The target is a cAMP-binding protein from Chromatiaceae, possibly a single domain of it.

Target sequence: MNELNKTEALAQSVLGKELDATECQALAERMGVLSLSPGETLVREGEDRRTLFVLAAGRLCVCKSVGGEEETVYQMRPGECSGTRAFIDGSTRKAALRAEGESRVLTLEPEDFDALVETHPRLVYKVMRAIFRITHGNLMRMNLESAEMRNYMLRTGGRY

Starting minibinder sequence: SNNGNKSKKQLKLEDRIRKFKGPLAAADPLEKEMDKFEKKKNPTGKDARKVLKPLLPVMIEAHK

Structure prediction before any mutation:
């Protein structure tokens, strides 16, 4: 198995699409890598952890407790990012992340990111812009899904 | 069409759509500041903080 190239994995992510090659390398140098076995929990729901995660390889399930049982609400694929809320405002994790198979994850701590403001201000700006765009994309999808569900229910209680 | 009122269902739907659009609309005034930063040839950390500081509340609100 090839070793993970952090810079290449970052460049292919939703964060790295905003960055040029030099910026990807600079950010990747501040990032860590975690390897996860199938079924391993990366974060628990409610955990106080501000780390931003980028899935570099494998698959992560986003899981929430619903009525006392764990439910997968989303499956992350390589290039996707998780933990934007906790990273930005320090809130606790709203969902657990669990590896479905062998997975590798890039990690970014807020302190390491903040240290780049003076030396790489454009990089920091672009990462924050990417996080902002991820947030808006998620919000747009949630609004559309809600509108579609409402429209369906308004039409006849769920039949066509 | 029915005169007098939109249905209560229509008014509630429109209100919910407006609430979901609020975080997105709050980003519009910042677009000019973001464009100014992007056009700078050699931005400083001070420049970055200037554009990012007002952006953070919008991002926090969008996560709710």
């Amino acid at each position: 198995m090839n070793e993970l190239n952090k810079t290449e994995a970052l460049a292919q992510s939703v964060l790295g699409k905003e960055l040029d090659a030099t910026e990807c390398q600079a950010l990747a140098e501040r990032m860590g890598v975690l390897s996860l076995s199938p079924g391993e929990t990366l974060v628990r729901e409610g955990e106080d952890r501000r780390t931003l995660f980028v899935l570099a390889a494998g698959r992560l399930c986003v899981c929430k407790s619903v009525g006392g049982e764990e439910e997968t609400v989303y499956q992350m694929r390589p290039g996707e990012c998780s933990g934007t809320r906790a990273f930005i405002d320090g809130s606790t994790r709203k969902a657990a992340l669990r590896a479905e198979g062998e997975s590798r994850v890039l990690t970014l701590e807020p302190e390491d990111f903040d240290a780049l403001v003076e030396t790489h201000p454009r990089l920091v700006y672009k990462v924050m812009r990417a996080i902002f765009r991820i947030t808006h994309g998620n919000l747009m999808r949630m609004n559309l899904e809600s509108a579609e569900m409402r429209n369906y229910m308004l039409r006849t209680g769920g039949r066509y | 069409s029915n005169n007098g009122n939109k249905s209560k269902k229509q008014l509630k739907l429109e209100d919910r759509i407006r609430k979901f659009k609020g975080p997105l609309a709050a980003a519009d005034p910042l677009e000019k500041e973001m464009d100014k930063f992007e056009k700078k040839k050699n931005p400083t950390g001070k420049d970055a903080r200037k554009v990012l500081k007002p952006l953070l509340p919008v991002m926090i609100e969008a996560h709710k």

All structures and outcomes described here are computed predictions, and none is a measurement.

With L55Y, the overall complex seems more loosely bound in the prediction. Leu55, in the binder's second helix, rests against the target's Phe132, whereas the tyrosine variant has no reliable placement on the target. A larger ring with a polar hydroxyl may fit this nonpolar contact poorly. The starting design remains the running best.

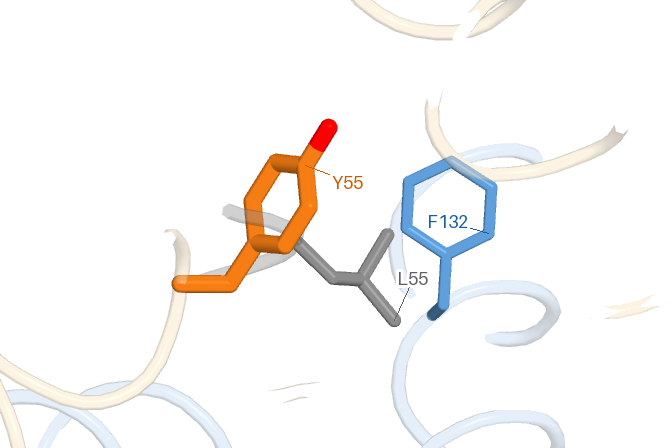
L55Y near the target's Phe132, with the old side chain in gray, the new one in orange and target residues in blue. Here and below, any dashes link polar atoms that lie close in one sampled model; a bond that most other predictions lack is treated as absent in the text.

R16N against the running best is predicted to be stronger. Neither arginine nor asparagine at this position in the binder's first helix makes a lasting contact with the target. The binder shifts its position, but the contacts at residue 16 do not explain the gain. R16N is carried forward.

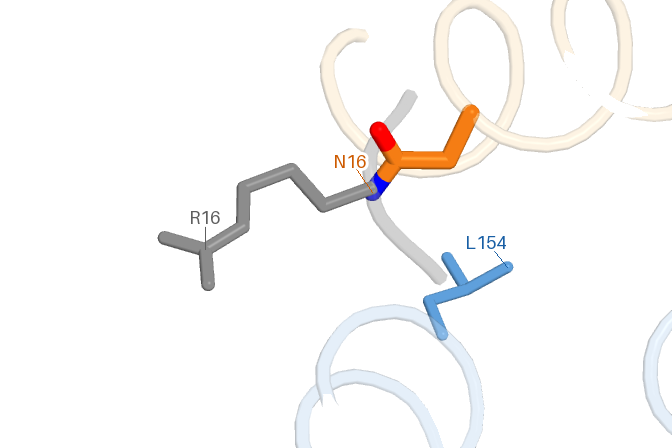
R16N near the target's Leu154.

Following K40E, the binder is expected to bind the target less tightly. Residue 40, in the loop between the binder's helices, keeps its backbone hydrogen bond to the target's Arg122, a bond that needs no particular side chain. The charge reversal may matter, but the unchanged contact leaves the cause open. Lys40 stays.

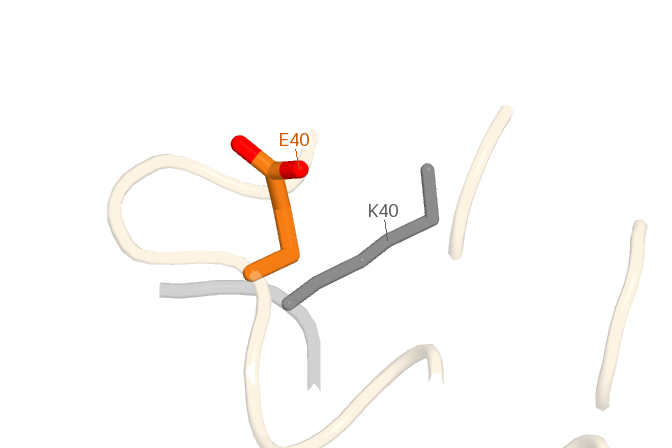
K40E, with no target residue close enough to be drawn.

With L56Y, the modelled complex appears less tightly bound. Leu56 in the second helix lies against the target's Ile88. Tyrosine keeps that contact and reaches Met128, which the binder's Leu55 also picks up as the binder shifts. The added contacts bring no benefit, perhaps because making room for the ring disturbs the overall fit. The change is dropped.

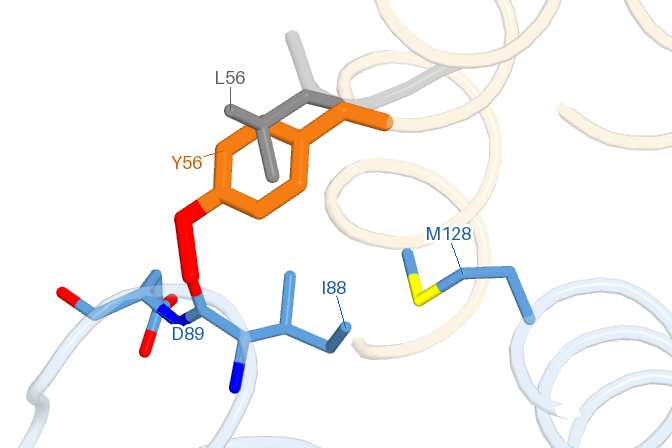
L56Y with the target's Ile88, Asp89 and Met128.

L13Y, compared with the running best, is computed to be weaker. Leu13 in the first helix now sits against the target's Leu144, having touched Arg150 in the starting design. Tyrosine meets the same leucine and gains no new partner, so its extra bulk and polarity appear to offer nothing here. Leu13 is retained.

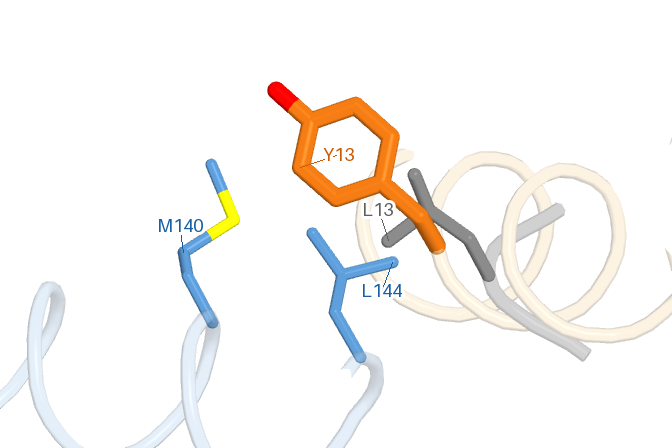
L13Y with the target's Met140 and Leu144.

Following I17V and E38L together, the binder is predicted to bind much less tightly. Both residues lie in the first helix. Ile17 contacts the target's Met140, while Glu38 lies against Tyr125, hydrogen bonds to it and forms a salt bridge with Arg129. The variant cannot be placed with confidence. Leucine can make neither polar interaction and valine shortens a nonpolar contact, so either change could be responsible. Neither is kept.

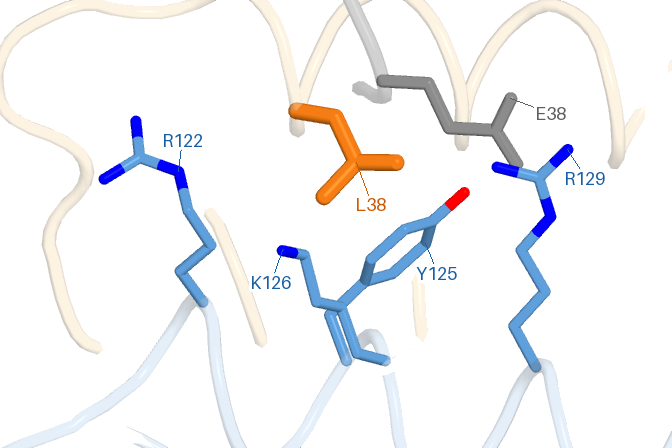
E38L with the target's Arg122, Tyr125, Lys126 and Arg129.

With K40E and L56F, the predicted complex seems far more loosely bound. No dependable binding arrangement emerges to replace the one in which Lys40 bonds through its backbone to the target's Arg122 and Leu56 touches Ile88. K40E is already unfavorable alone, and phenylalanine repeats the aromatic bulk of L56Y, but its own share is not isolated. Both changes are discarded.

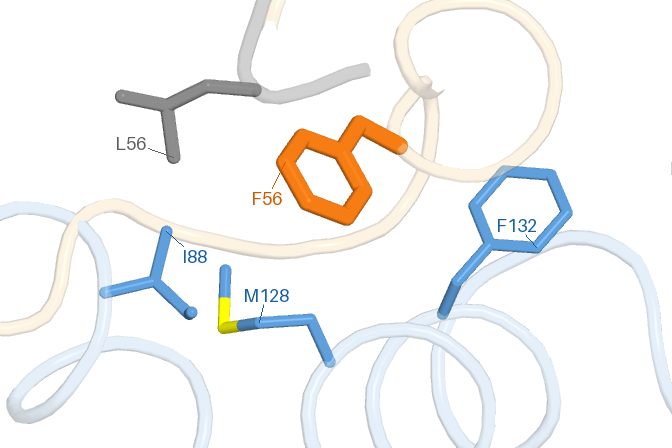
L56F with the target's Ile88, Met128 and Phe132.

V58F against the running best comes out weaker in the prediction. Val58 in the second helix only grazes the target's Phe132 and His136. Phenylalanine holds no consistent contact, the binder moves, and its Ile60 loses touch with the target's Asp89. The larger side chain seems to displace the helix instead of filling a gap, and Val58 stays.

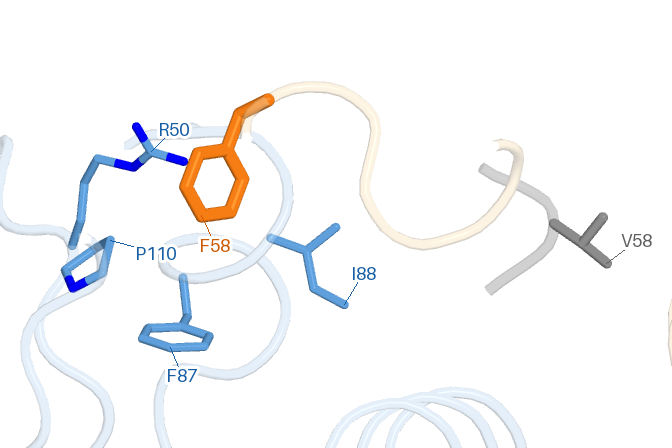
V58F with the target's Arg50, Phe87, Ile88 and Pro110.

Following P29E, the binder is expected to hold the target far less tightly. Pro29 in the first helix has no persistent target contact, yet the glutamate variant has no trustworthy placement. Replacing proline can alter the shape of a helix, though the contacts give no explanation for this result. The running best is unchanged.

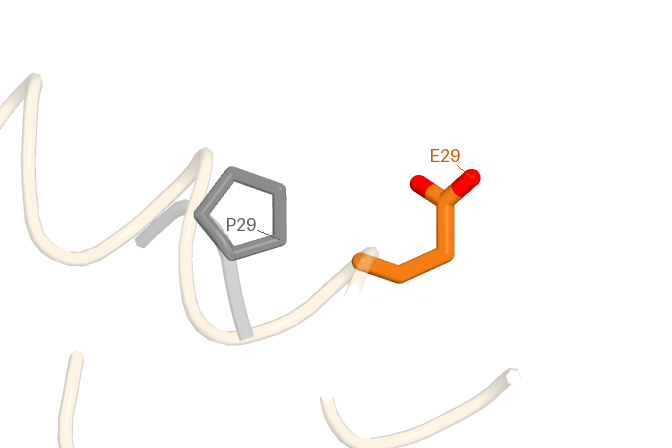
P29E, with no target residue near enough to be shown.

With V51L, the complex seems much more loosely bound in the model. Val51 in the second helix sits against the target's Tyr125, and with leucine the binding arrangement becomes uncertain. Both side chains are nonpolar, which points to size or shape: the longer leucine may crowd the tyrosine ring. Val51 is retained.

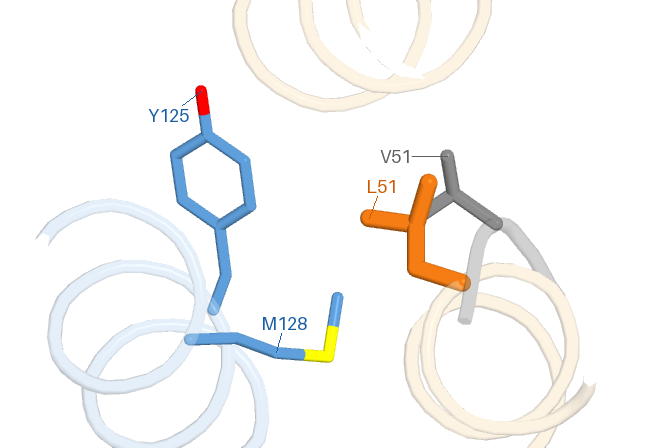
V51L with the target's Tyr125 and Met128.

L55Q, set against the running best, is predicted to be much weaker. Glutamine puts a polar amide where the binder's Leu55 meets the target's Phe132, and the variant again lacks a credible position on the target. Together with L55Y, this suggests that the site suits a purely nonpolar side chain of about leucine's size. Leu55 stays.

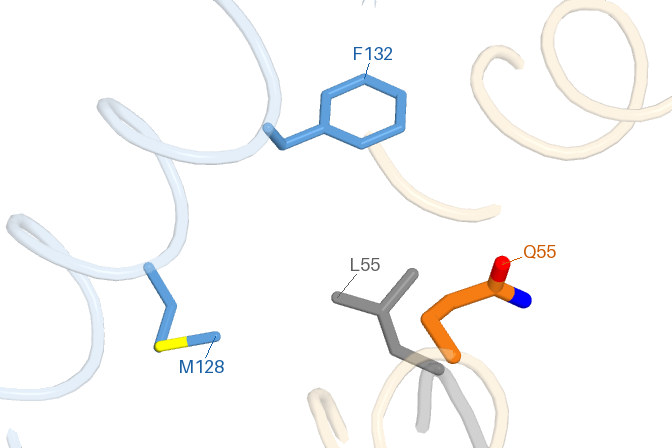
L55Q with the target's Met128 and Phe132.

Following A48Q, the binder is computed to bind far less tightly. Ala48, early in the second helix, lies against the target's Pro121, and the glutamine variant yields no dependable complex. A methyl group allows a close approach that a longer side chain probably obstructs. The change is not kept.

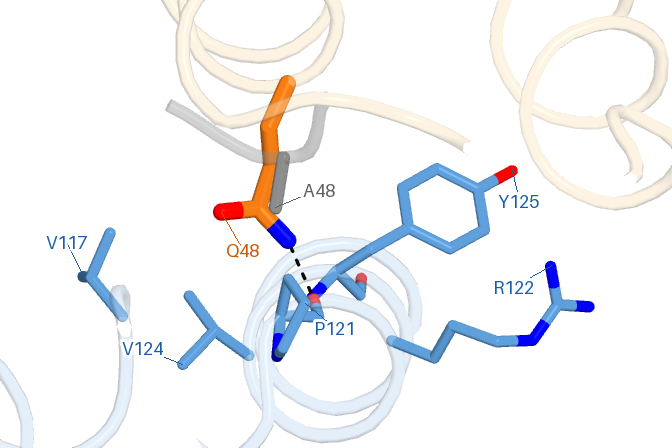
A48Q with the target's Val117, Pro121, Arg122, Val124 and Tyr125.

With P43K, the predicted complex appears much looser. Pro43 in the binder's loop rests on the target's Arg122, while the lysine variant cannot be positioned reliably. Lysine removes proline's backbone constraint and brings a positive charge toward an arginine, and either effect could unsettle the loop. Pro43 remains.

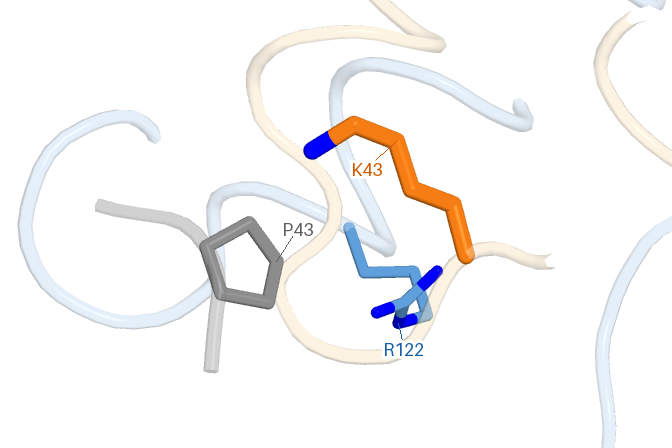
P43K near the target's Arg122.

P23Y with N42K, against the running best, is predicted to be much stronger. Pro23 in the first helix touches the target's His136. Tyrosine keeps that contact, adds a hydrogen bond to the histidine and extends to Leu139, using both its ring and its hydroxyl. Loop residue 42 has no lasting target contact as either asparagine or lysine.

The binder also shifts. Its Phe20 meets the target's Asn143, and its Leu30 and Glu31 reach Phe132, while Leu24 leaves His136, Leu52 leaves Tyr125 and Leu55 leaves Phe132. The contacts make Tyr23 a plausible contributor, but no variant separates the two changes. Both are carried forward.

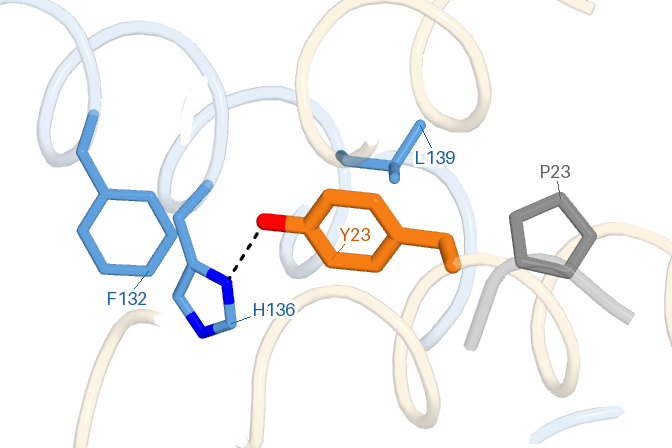
P23Y with the target's Phe132, His136 and Leu139.

Following P29D, the binder is expected to bind the target more tightly. Aspartate, like proline, makes no sustained target contact. Farther back along the first helix, however, Lys9 gains the target's Glu148 and Leu13 gains Met149, suggesting an indirect effect. Negative charge alone is not an adequate explanation, given P29E; the difference could reflect side-chain length or the intervening changes at positions 23 and 42. P29D joins the running best.

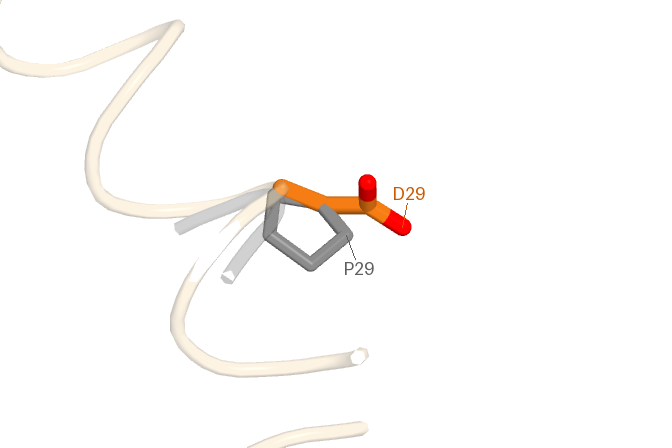
P29D, with no target residue within drawing range.

With A48Y, the modelled complex seems far more loosely bound. Tyrosine extends alanine's contact with the target's Pro121 to Arg122 and Tyr125. As the binder shifts, its Leu52 gains Val124 and Tyr125 and its Leu55 regains Phe132, but the first helix gives way: Lys9 loses Glu148, Leu13 loses Met149 and Phe37 loses Arg122. As with A48Q, added bulk here appears to prevent the binder from seating well. Ala48 stays.

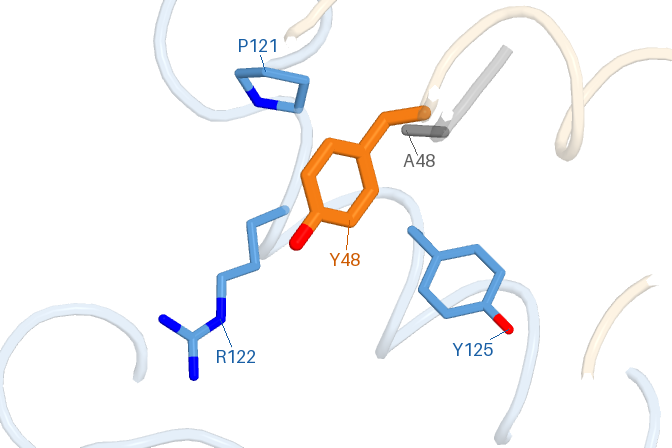
A48Y with the target's Pro121, Arg122 and Tyr125.

K40E with A62Q, relative to the running best, is computed to be much weaker. Lys40 now only brushes the target's Arg122, and Ala62, near the end of the second helix, lightly touches Thr135 and Leu139. Neither replacement keeps a stable contact, and the binder adopts a different placement. The individual effects cannot be separated, and both changes are dropped.

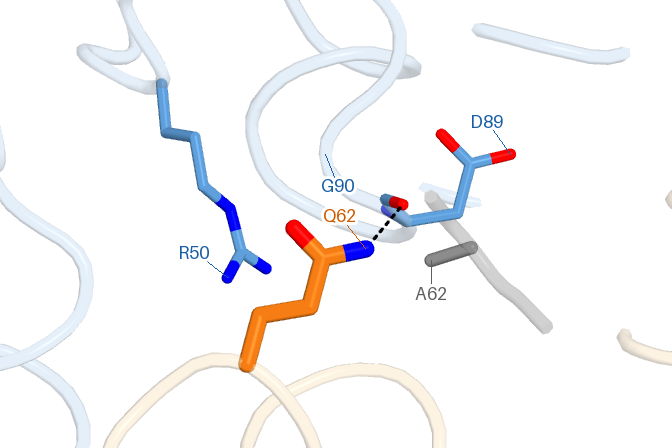
A62Q with the target's Arg50, Asp89 and Gly90.

Following M34I, the binder is predicted to bind much less tightly. Met34 in the first helix spans the target's Tyr125, Arg129 and Phe132. Isoleucine instead touches Arg122 and Tyr125, with the binder sitting differently on the target. Methionine's long, flexible chain probably fits this surface in a way the shorter, branched isoleucine cannot. Met34 is retained.

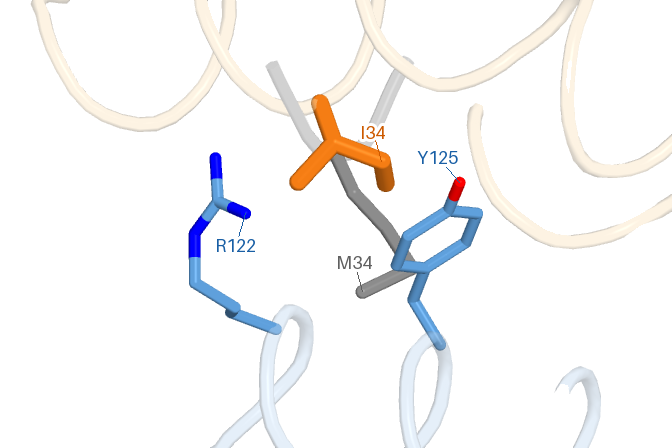
M34I with the target's Arg122 and Tyr125.

With A62D, the predicted complex seems much more loosely bound. Aspartate trades alanine's light contact with the target's Thr135 and Leu139 for contact and a hydrogen bond with Asn138. The binder shifts, so that its Leu55 gains Phe132, Ile60 gains Leu139 and Glu61 gains Lys94, while Glu31 loses Phe132, Val51 loses Met128 and Leu55 loses Ile88. The new polar bond apparently does not repay the disturbed nonpolar packing. Ala62 stays.

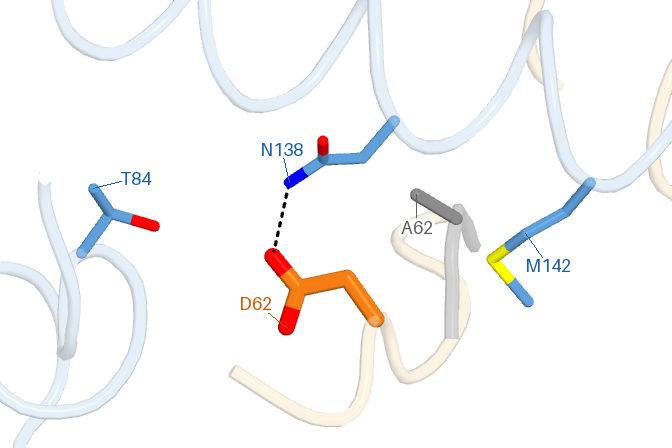
A62D with the target's Thr84, Asn138 and Met142.

The best design overall carries R16N, P23Y, P29D and N42K. It has a confidently modelled interface and is predicted to bind much more tightly than the starting design.

Final sequence: SNNGNKSKKQLKLEDNIRKFKGYLAAADDLEKEMDKFEKKKKPTGKDARKVLKPLLPVMIEAHK

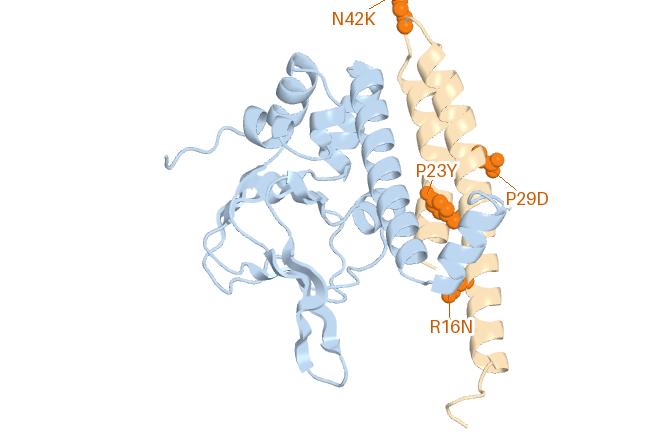
The final complex, with the target in pale blue, the binder in pale orange and the side chains that differ from the start as orange spheres.

The predictions favor a binder that covers the target's helical surface around Ile88, Tyr125, Met128 and Phe132 with closely fitted nonpolar side chains. These include a flexible methionine at binder position 34, valines at 51 and 58, and leucines at 55 and 56, supported by the untested Phe37, Leu52 and Met59. Alanine is preferred at 48, against the target's Pro121, and at 62, and proline at 43, against Arg122. Toward the binder's N terminus, Leu13, Asn16, Ile17 and Phe20 all meet the target's Met149.

The favored polar contacts accompany this packing. The binder's Glu38 engages the target's Tyr125 and Arg129, and Tyr23 hydrogen bonds to His136, although both positions were changed only alongside another. Salt bridges join the binder's Lys9 to Glu148 and its Arg49 to Glu118. Asn16 and Asp29 are also favored, for reasons that appear indirect.

The predictions argue against aromatic replacements at binder positions 13, 48, 55, 56 and 58, polar side chains at 48, 55 and 62, glutamate at 40 and lysine at 43. Even conservative changes at 34 and 51 are costly, and extra local contacts are not favored when they come at the expense of the wider fit.